Nanobody design against a fungal PWI domain

The target is a PWI domain-containing protein from the leotiomyceta fungi, possibly just one domain of it.

Target sequence: MAANVDAKLLKQTKFPPEFNTKVDMNKVNIEVMKKWIAGKISDILGNEDDVVIELCFNLLEGSRFPNIKHLQIQLTGFLDKDTPKFCKDLWSLCISAQSNPQGVPKELLEAKKLELMQEKVAIISAGLFEEYLY

Starting nanobody: QVQLVESGGGLVQAGGSLRLSCTASGYNFIIYEFAWYRQAPGKERELVAAIGILGKTEYADSVKGRFTISRDNTKNTVSLQMDSLKPEDTAVYYCNAKPRSPRHRDGGEFWGQGTQVTVSS

Structure prediction before any mutation:
């Protein structure tokens, strides 16, 4: 997080207390986080803006221990009113990810497991069970 | 809103070098795309170089290989390194900023006051 951040704006902004928690990005699966970021920014903007998405990647990857407060100030120019919730959700996922050996946030892992279970049910229902039986 | 202040202009011999600097004040430097324009007496203002938010650069054909635009997001500066200067490069050079914000309603360009570059034979 090397970009200059307005010191007055930083002082005037109230941040969630979890923003004081350090995240070691070496413990976070960055590819999982990038997928979530790209989807979320696209939902917020109503289109896929590769420039804003890649800037967010660069800001997050720019340090082993990113400063989420600085990142929020920087992203406000693009995401406007949606920035505080986006950054809160992002940071909560990063905090969760580093407590998991695979670096995957618990919240996203549970959603992935449900997706896989629903796929299995669809395959069995479609009668594509032949190779599955012993 | 953004205020832009150029510096680094001056008189230089042909073949010499100058480095222009543009310092931006205001908030949130990173949302701006920056450019250098120049205007010689009796001529229209023309684009010299531009730099995007992610650092992608664009150059006028007349300056390719001689000029290099860069931005420093930690110092809120945009620079134009001008090498192998020619008398034809003599002009007032202007820094320009345009916001790139899909949700920002700020539609205006911001211009510096300009800095004179004079290249003598």
């Amino acid at each position: 997080m090397a970009a200059n951040v307005d010191a007055k704006l930083l002082k005037q902004t109230k941040f969630p207390p979890e923003f004081n928690t350090k995240v070691d990005m070496n413990k976070v699966n960055i590819e999982v986080m990038k997928k979530w970021i790209a989807g979320k920014i696209s939902d917020i903007l109503g289109n896929e803006d590769d420039v804003v998405i890649e800037l967010c990647f660069n800001l997050l990857e720019g340090s082993r221990f990113p400063n989420i407060k600085h990142l929020q100030i920087q992203l406000t120019g693009f995401l406007d009113k949606d920035t505080p919730k986006f950054c809160k959700d992002l940071w909560s996922l990063c905090i969760s990810a580093q407590s998991n050996p695979q670096g995957v946030p618990k919240e996203l892992l549970e959603a992935k497991k449900l997706e896989l279970m629903q796929e299995k049910v669809a395959i069995i229902s479609a009668g594509l069970f032949e190779e599955y039986l012993y | 809103q953004v205020q832009l202040v150029e510096s680094g202009g001056g008189l230089v011999q042909a073949g010499g070098s100058l480095r222009l600097s543009c310092t931006a004040s205001g908030y949130n430097f990173i949302i701006y795309e920056f450019a250098w324009y120049r205007q010689a007496p009796g001529k229209e203002r023309e684009l010299v170089a531009a730099i995007g938010i992610l650092g992608k650069t664009e150059y006028a054909d007349s300056v390719k290989g001689r000029f290099t635009i860069s931005r420093d997001n930690t110092k809120n500066t945009v620079s134009l390194q001008m090498d192998s200067l020619k008398p034809e490069d003599t002009a007032v050079y202007y820094c320009n900023a345009k916001p790139r914000s899909p949700r920002h309603r700020d539609g205006g360009e911001f211009w510096g006051q300009g800095t004179q570059v004079t290249v003598s034979s």

The site is a largely helical, hydrophobic surface around target Leu45, Val51, Leu55 and Phe78, bordered by Asp49 and Asp82. Nanobody numbering is sequential. All structures and binding outcomes here are computed, not measured. Each step mutates the running best, which is replaced only when predicted binding improves.

The first step alters the binder by I30Y and L54V, and its predicted grip stays about the same. In CDR1, Tyr30 keeps the isoleucine's contact with target Gln74, reaches Phe78 and hydrogen-bonds to the Ile73 backbone. In CDR2, the shorter Val54 holds target Leu55 but loses Val51 and Glu54. Gain and loss may cancel.

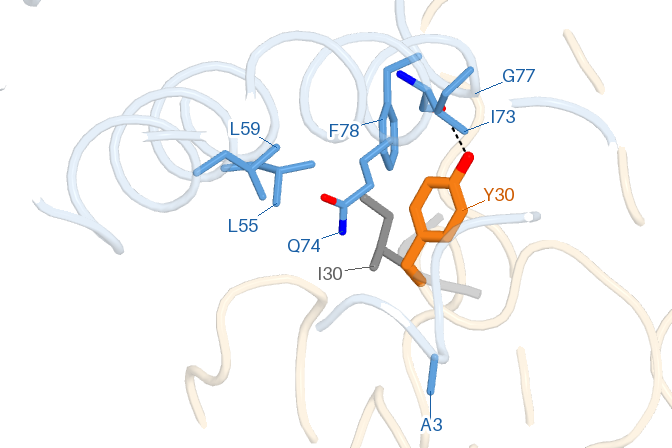
I30Y near target Ile73, Gln74 and Phe78, with the old side chain gray, the new one orange and target residues blue. These views use one predicted model apiece and draw its polar contacts as dashes; a bond that most other predictions lack is treated as absent in the text.

With R100Y in CDR3, predicted binding improves. Arg100 forms a salt bridge with target Asp49 and touches Val51. Tyrosine hydrogen-bonds to the same aspartate and lies against Val51, Val52 and Phe78, so a ring with a polar tip seems to suit this boundary between charged and hydrophobic surface. The mutation is carried forward.

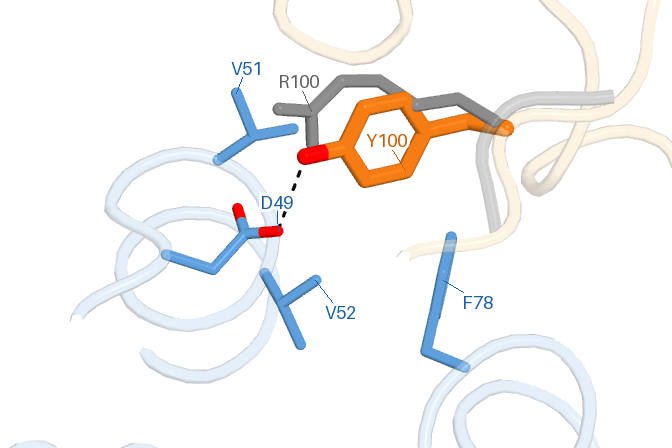
R100Y among target Asp49, Val51, Val52 and Phe78.

The L54F, H104Y, R105Q variant is predicted to bind far worse. It cannot be placed reliably, so its contacts are unknown. Phenylalanine may be too bulky where binder Leu54 meets target Val51, Glu54 and Leu55, but the mutations also replace His104, which hydrogen-bonds to target Asp80, and Arg105, which has no stable partner.

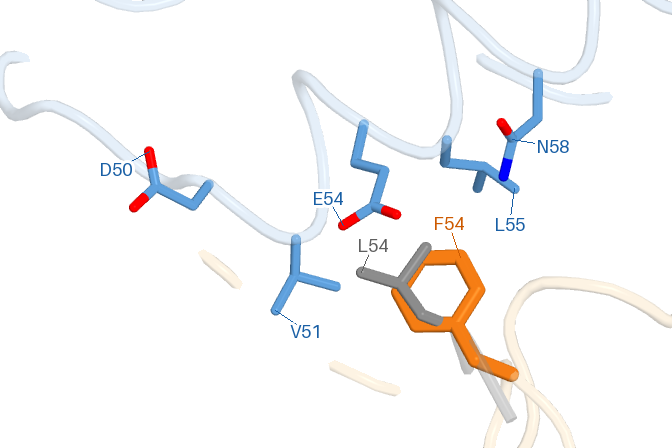
L54F beside target Val51, Glu54 and Leu55.

Next come I53V and H104G, and the modelled grip tightens. Val53 in CDR2 retains target Val51 and Leu55 but loses Phe78, while Gly104 gives up the bond to Asp80. These losses do not explain the gain. The smaller residues may let the binder settle differently, since its Tyr27 now reaches target Leu9 and Ile73, and its Asn28 reaches Gln74. Both mutations are kept.

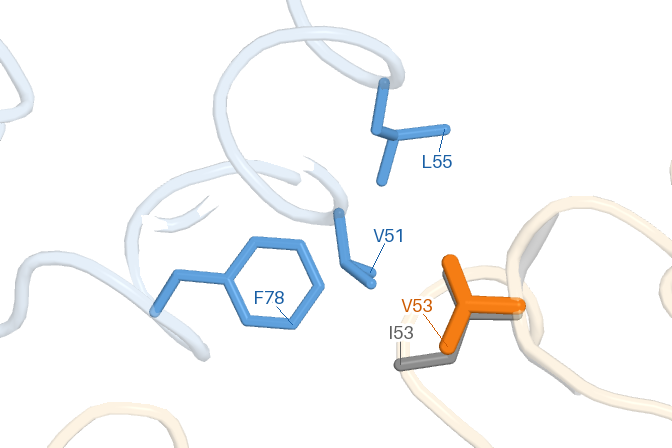
I53V beside target Val51, Leu55 and Phe78.

R105D leaves predicted binding essentially unchanged. Binder Arg105, which now forms a salt bridge with target Asp80, gives way to a like charge beside that residue. Tolerance of this reversal suggests that the bridge contributes little. Arginine stays.

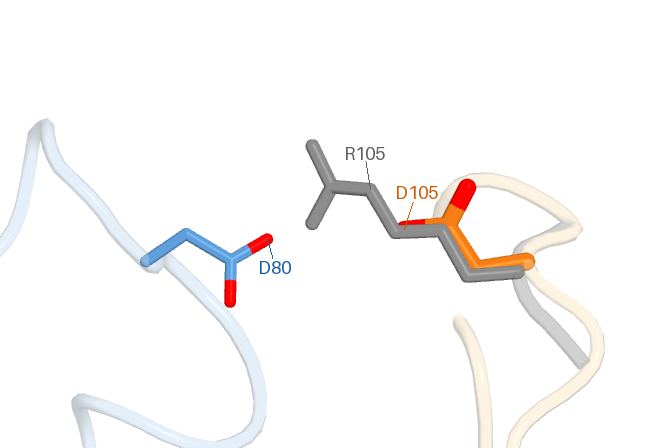
R105D next to target Asp80.

The I30L, I31A, G104Y variant is predicted to bind better and becomes the running best. Leu30 keeps target Gln74 and trades Leu55 and Leu59 for Ala3. Ala31 covers Gly77 and Phe78 as isoleucine did. Tyr104 lies against target Thr76 and Gly77, which glycine left untouched, and a ring plausibly suits the backbone exposed there. Binder Val53 and Ser101 also gain contact with Phe78, and Arg105 gains a backbone hydrogen bond to Asp80. This step cannot apportion the credit.

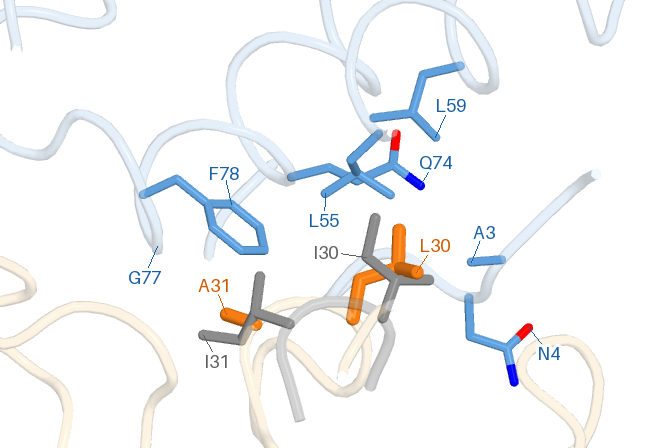
I30L and I31A near target Ala3, Gln74, Gly77 and Phe78.

Introducing N28I, L54Y and R103H loosens the predicted grip greatly, leaving no dependable binding position. Isoleucine cannot reproduce the hydrogen bonds from binder Asn28 to the backbone of target Ile73 and Gln74. Histidine is shorter and mostly neutral, a doubtful substitute for Arg103, which bonds to the target Ile44 backbone, touches Leu45 and pairs with Asp82. Tyr54 adds bulk. Any of these could be responsible.

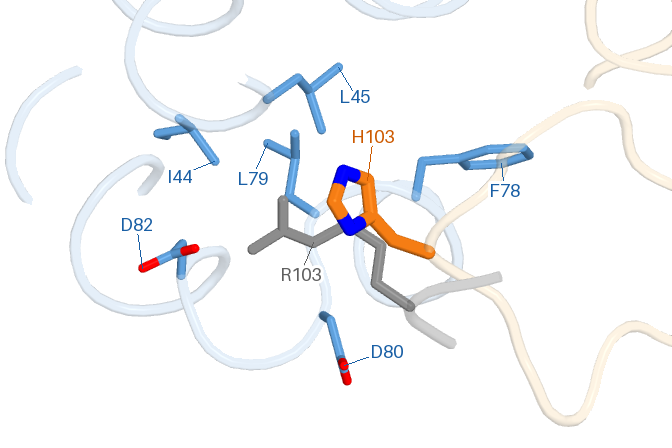
R103H near target Ile44, Leu45 and Asp82.

With L30I alone, computed binding is about level with the running best. Isoleucine keeps target Gln74 and exchanges Ala3 for Leu59 and Phe78. Either side chain appears adequate, which points to positions 31 and 104 for the earlier gain. Leucine stays.

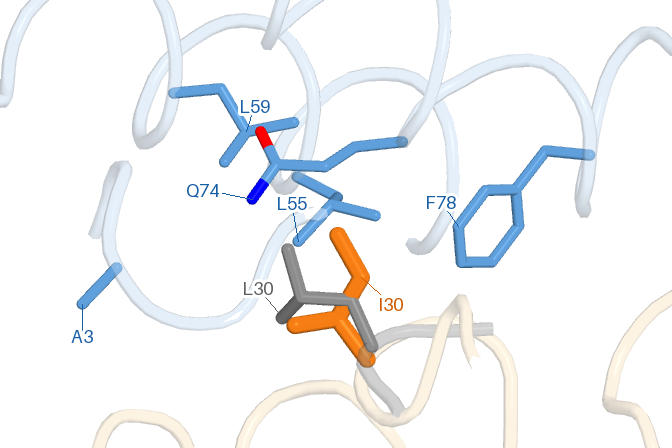
L30I among target Ala3, Leu59, Gln74 and Phe78.

The Y100R, Y104H variant is judged far worse in the prediction. Arg100 restores the salt bridge to target Asp49 but loses Val52. His104 leaves Thr76 and Gly77 and only grazes Asp80, and binder Arg105 loses its backbone bond to that aspartate. The salt bridge apparently cannot make up for the surface the tyrosines cover.

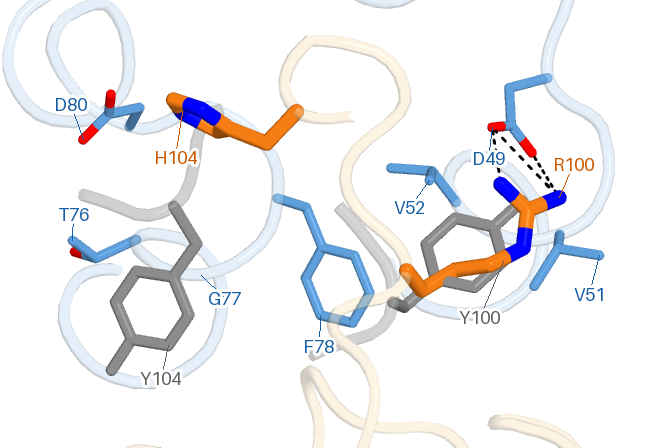
Y100R and Y104H with target Asp49, Val52, Thr76, Gly77 and Asp80.

The binder next takes L30I, V53I and R105Q, and its expected grip holds about steady. Ile30 again swaps target Ala3 for Leu59, and Ile53 meets the same residues as valine. Gln105 loses the salt bridge to target Asp80 but keeps the backbone bond, another sign that charge is dispensable here. None is carried forward.

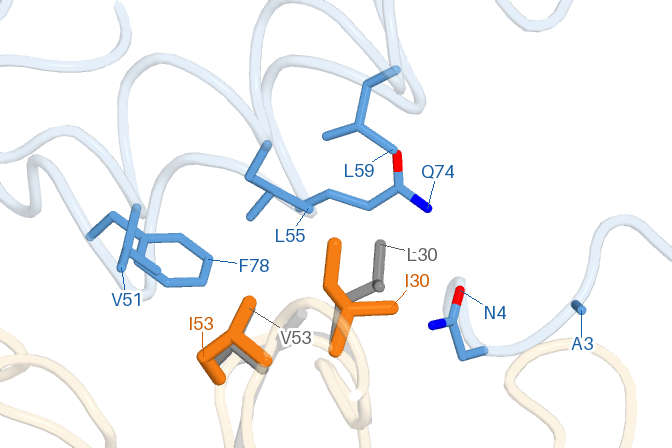
L30I and V53I near target Val51, Leu55, Leu59, Gln74 and Phe78.

With N28T and L54V, predicted binding weakens. Thr28 loses the hydrogen bonds to the target Ile73 and Gln74 backbone, and Val54 merely brushes Val51 where leucine also covers Glu54 and Leu55. Both side chains may be too short, though the first step tolerates Val54 alongside Tyr30.

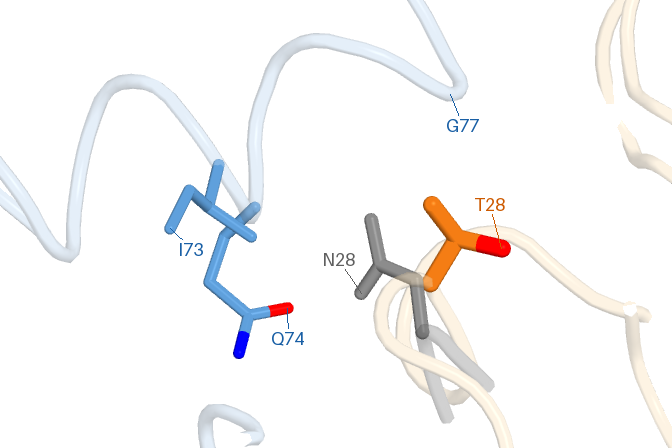
N28T near target Ile73, Gln74 and Gly77.

The Y100W, Y104R variant is expected to bind far worse, and its placement is too uncertain to read contacts from. Tryptophan may crowd the space by target Asp49, Val51 and Val52, while arginine removes the ring from Thr76 and Gly77. Their effects cannot be separated.

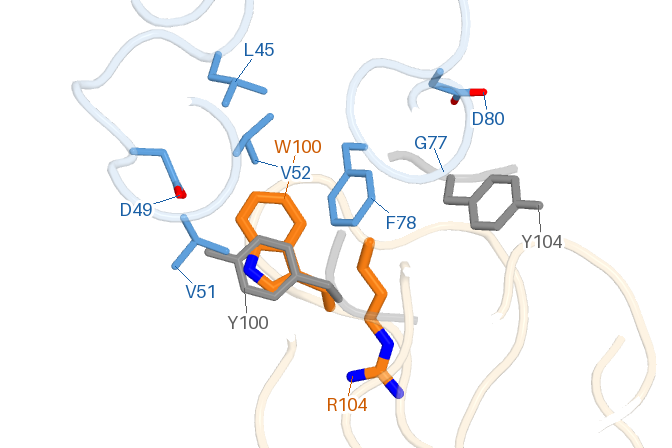
Y100W and Y104R with target Asp49, Val51, Val52 and Gly77.

Combining V53I, Y100R and Y104R sharply loosens the modelled grip. Ile53 keeps valine's contacts, but Arg100 again loses target Val52, and Arg104 only skims Gly77. Binder Asn28 and Arg105 also lose their bonds involving backbone. Since Ile53 is tolerated in an earlier step, the missing tyrosines are the likelier cause.

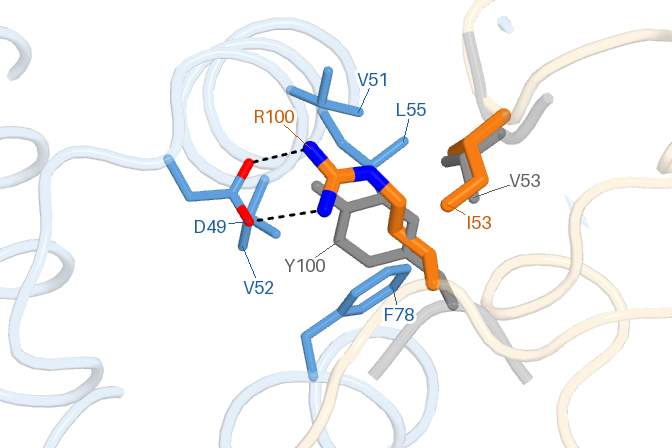
Y100R and V53I among target Asp49, Val51, Val52, Leu55 and Phe78.

With L30S, L54E and R103F, predicted binding falls steeply and no reliable arrangement emerges. Serine offers less surface to target Ala3 and Gln74. Glutamate puts a negative charge where leucine meets hydrophobic residues and the target's own Glu54. Phenylalanine cannot form the salt bridge with target Asp82. Each is a plausible cost.

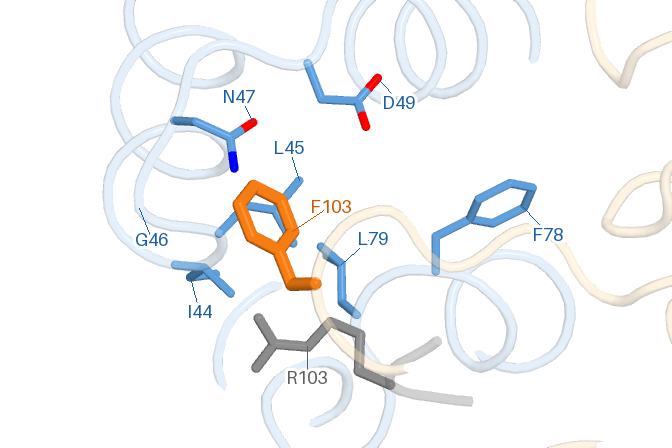
R103F near target Ile44 and Leu45, with the variant laid onto the earlier design's pose.

The N28G, A31L, V53I variant is predicted to be far worse. Gly28 loses the hydrogen bonds to the target backbone. Leu31 and Ile53 keep their predecessors' partners, yet binder Tyr104 leaves target Thr76 and Gly77, and Ser101 no longer rests on Phe78. Extra bulk at position 31 may displace CDR3, though this is not tested alone.

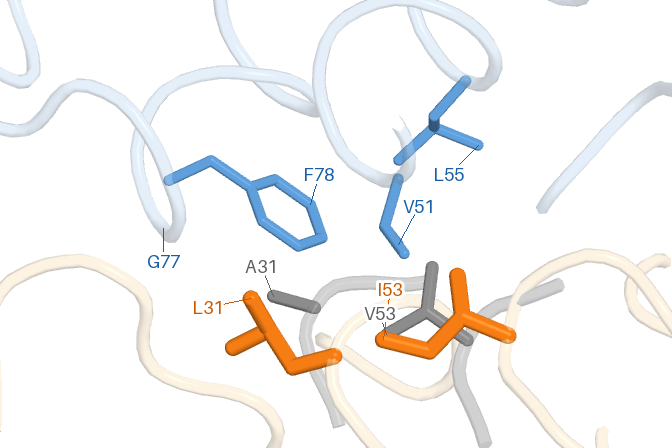
V53I and A31L near target Val51, Leu55, Gly77 and Phe78.

Y100H leaves the predicted grip much as it was. Histidine keeps the hydrogen bond to target Asp49 and the contacts with Val51 and Phe78, losing Val52. A smaller polar ring seems sufficient, so losing Val52 is unlikely by itself to explain arginine's poorer showing. Tyrosine stays.

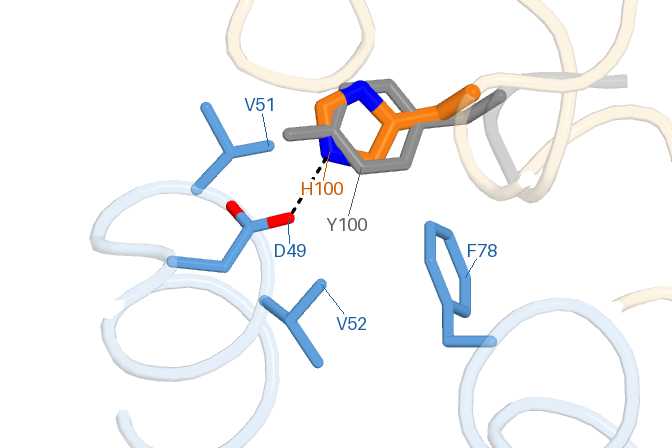
Y100H among target Asp49, Val51, Val52 and Phe78.

The overall best carries I30L, I31A, I53V, R100Y and H104Y. It is predicted to bind far better than the starting nanobody, with a confidently modelled interface.

Final nanobody: QVQLVESGGGLVQAGGSLRLSCTASGYNFLAYEFAWYRQAPGKERELVAAIGVLGKTEYADSVKGRFTISRDNTKNTVSLQMDSLKPEDTAVYYCNAKPYSPRYRDGGEFWGQGTQVTVSS

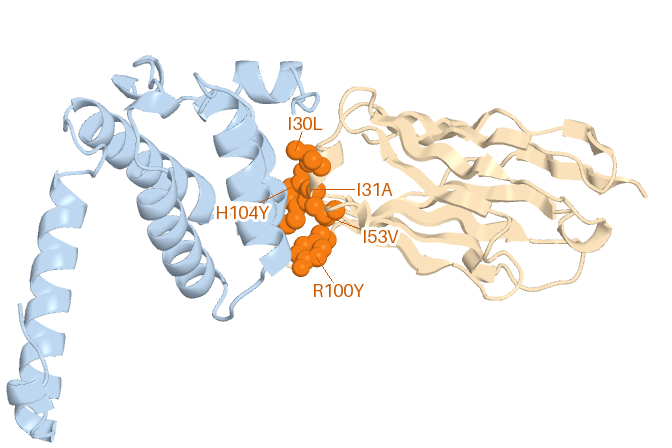
The final complex, with the target pale blue, the binder pale orange and side chains that differ from the start as orange spheres.

The predictions favor a binder that surrounds target Phe78 and hydrogen-bonds to nearby polar groups. The clearest preference is at binder position 100, for a ring that can bond to target Asp49: tyrosine or histidine rather than arginine. Tyr104 over target Thr76 and Gly77, a small residue at 31 and Leu54 against target Val51 and Leu55 are also favored, as are Asn28 for the target backbone and Arg103 for Asp82, although all are tested only in combinations. Position 30 accepts leucine or isoleucine, 53 accepts valine or isoleucine, and 105 needs no particular charge. The changes to avoid, on the same combined evidence, are aromatic or acidic residues at 54, replacing Asn28 or Arg103, and giving up both CDR3 tyrosines for basic side chains.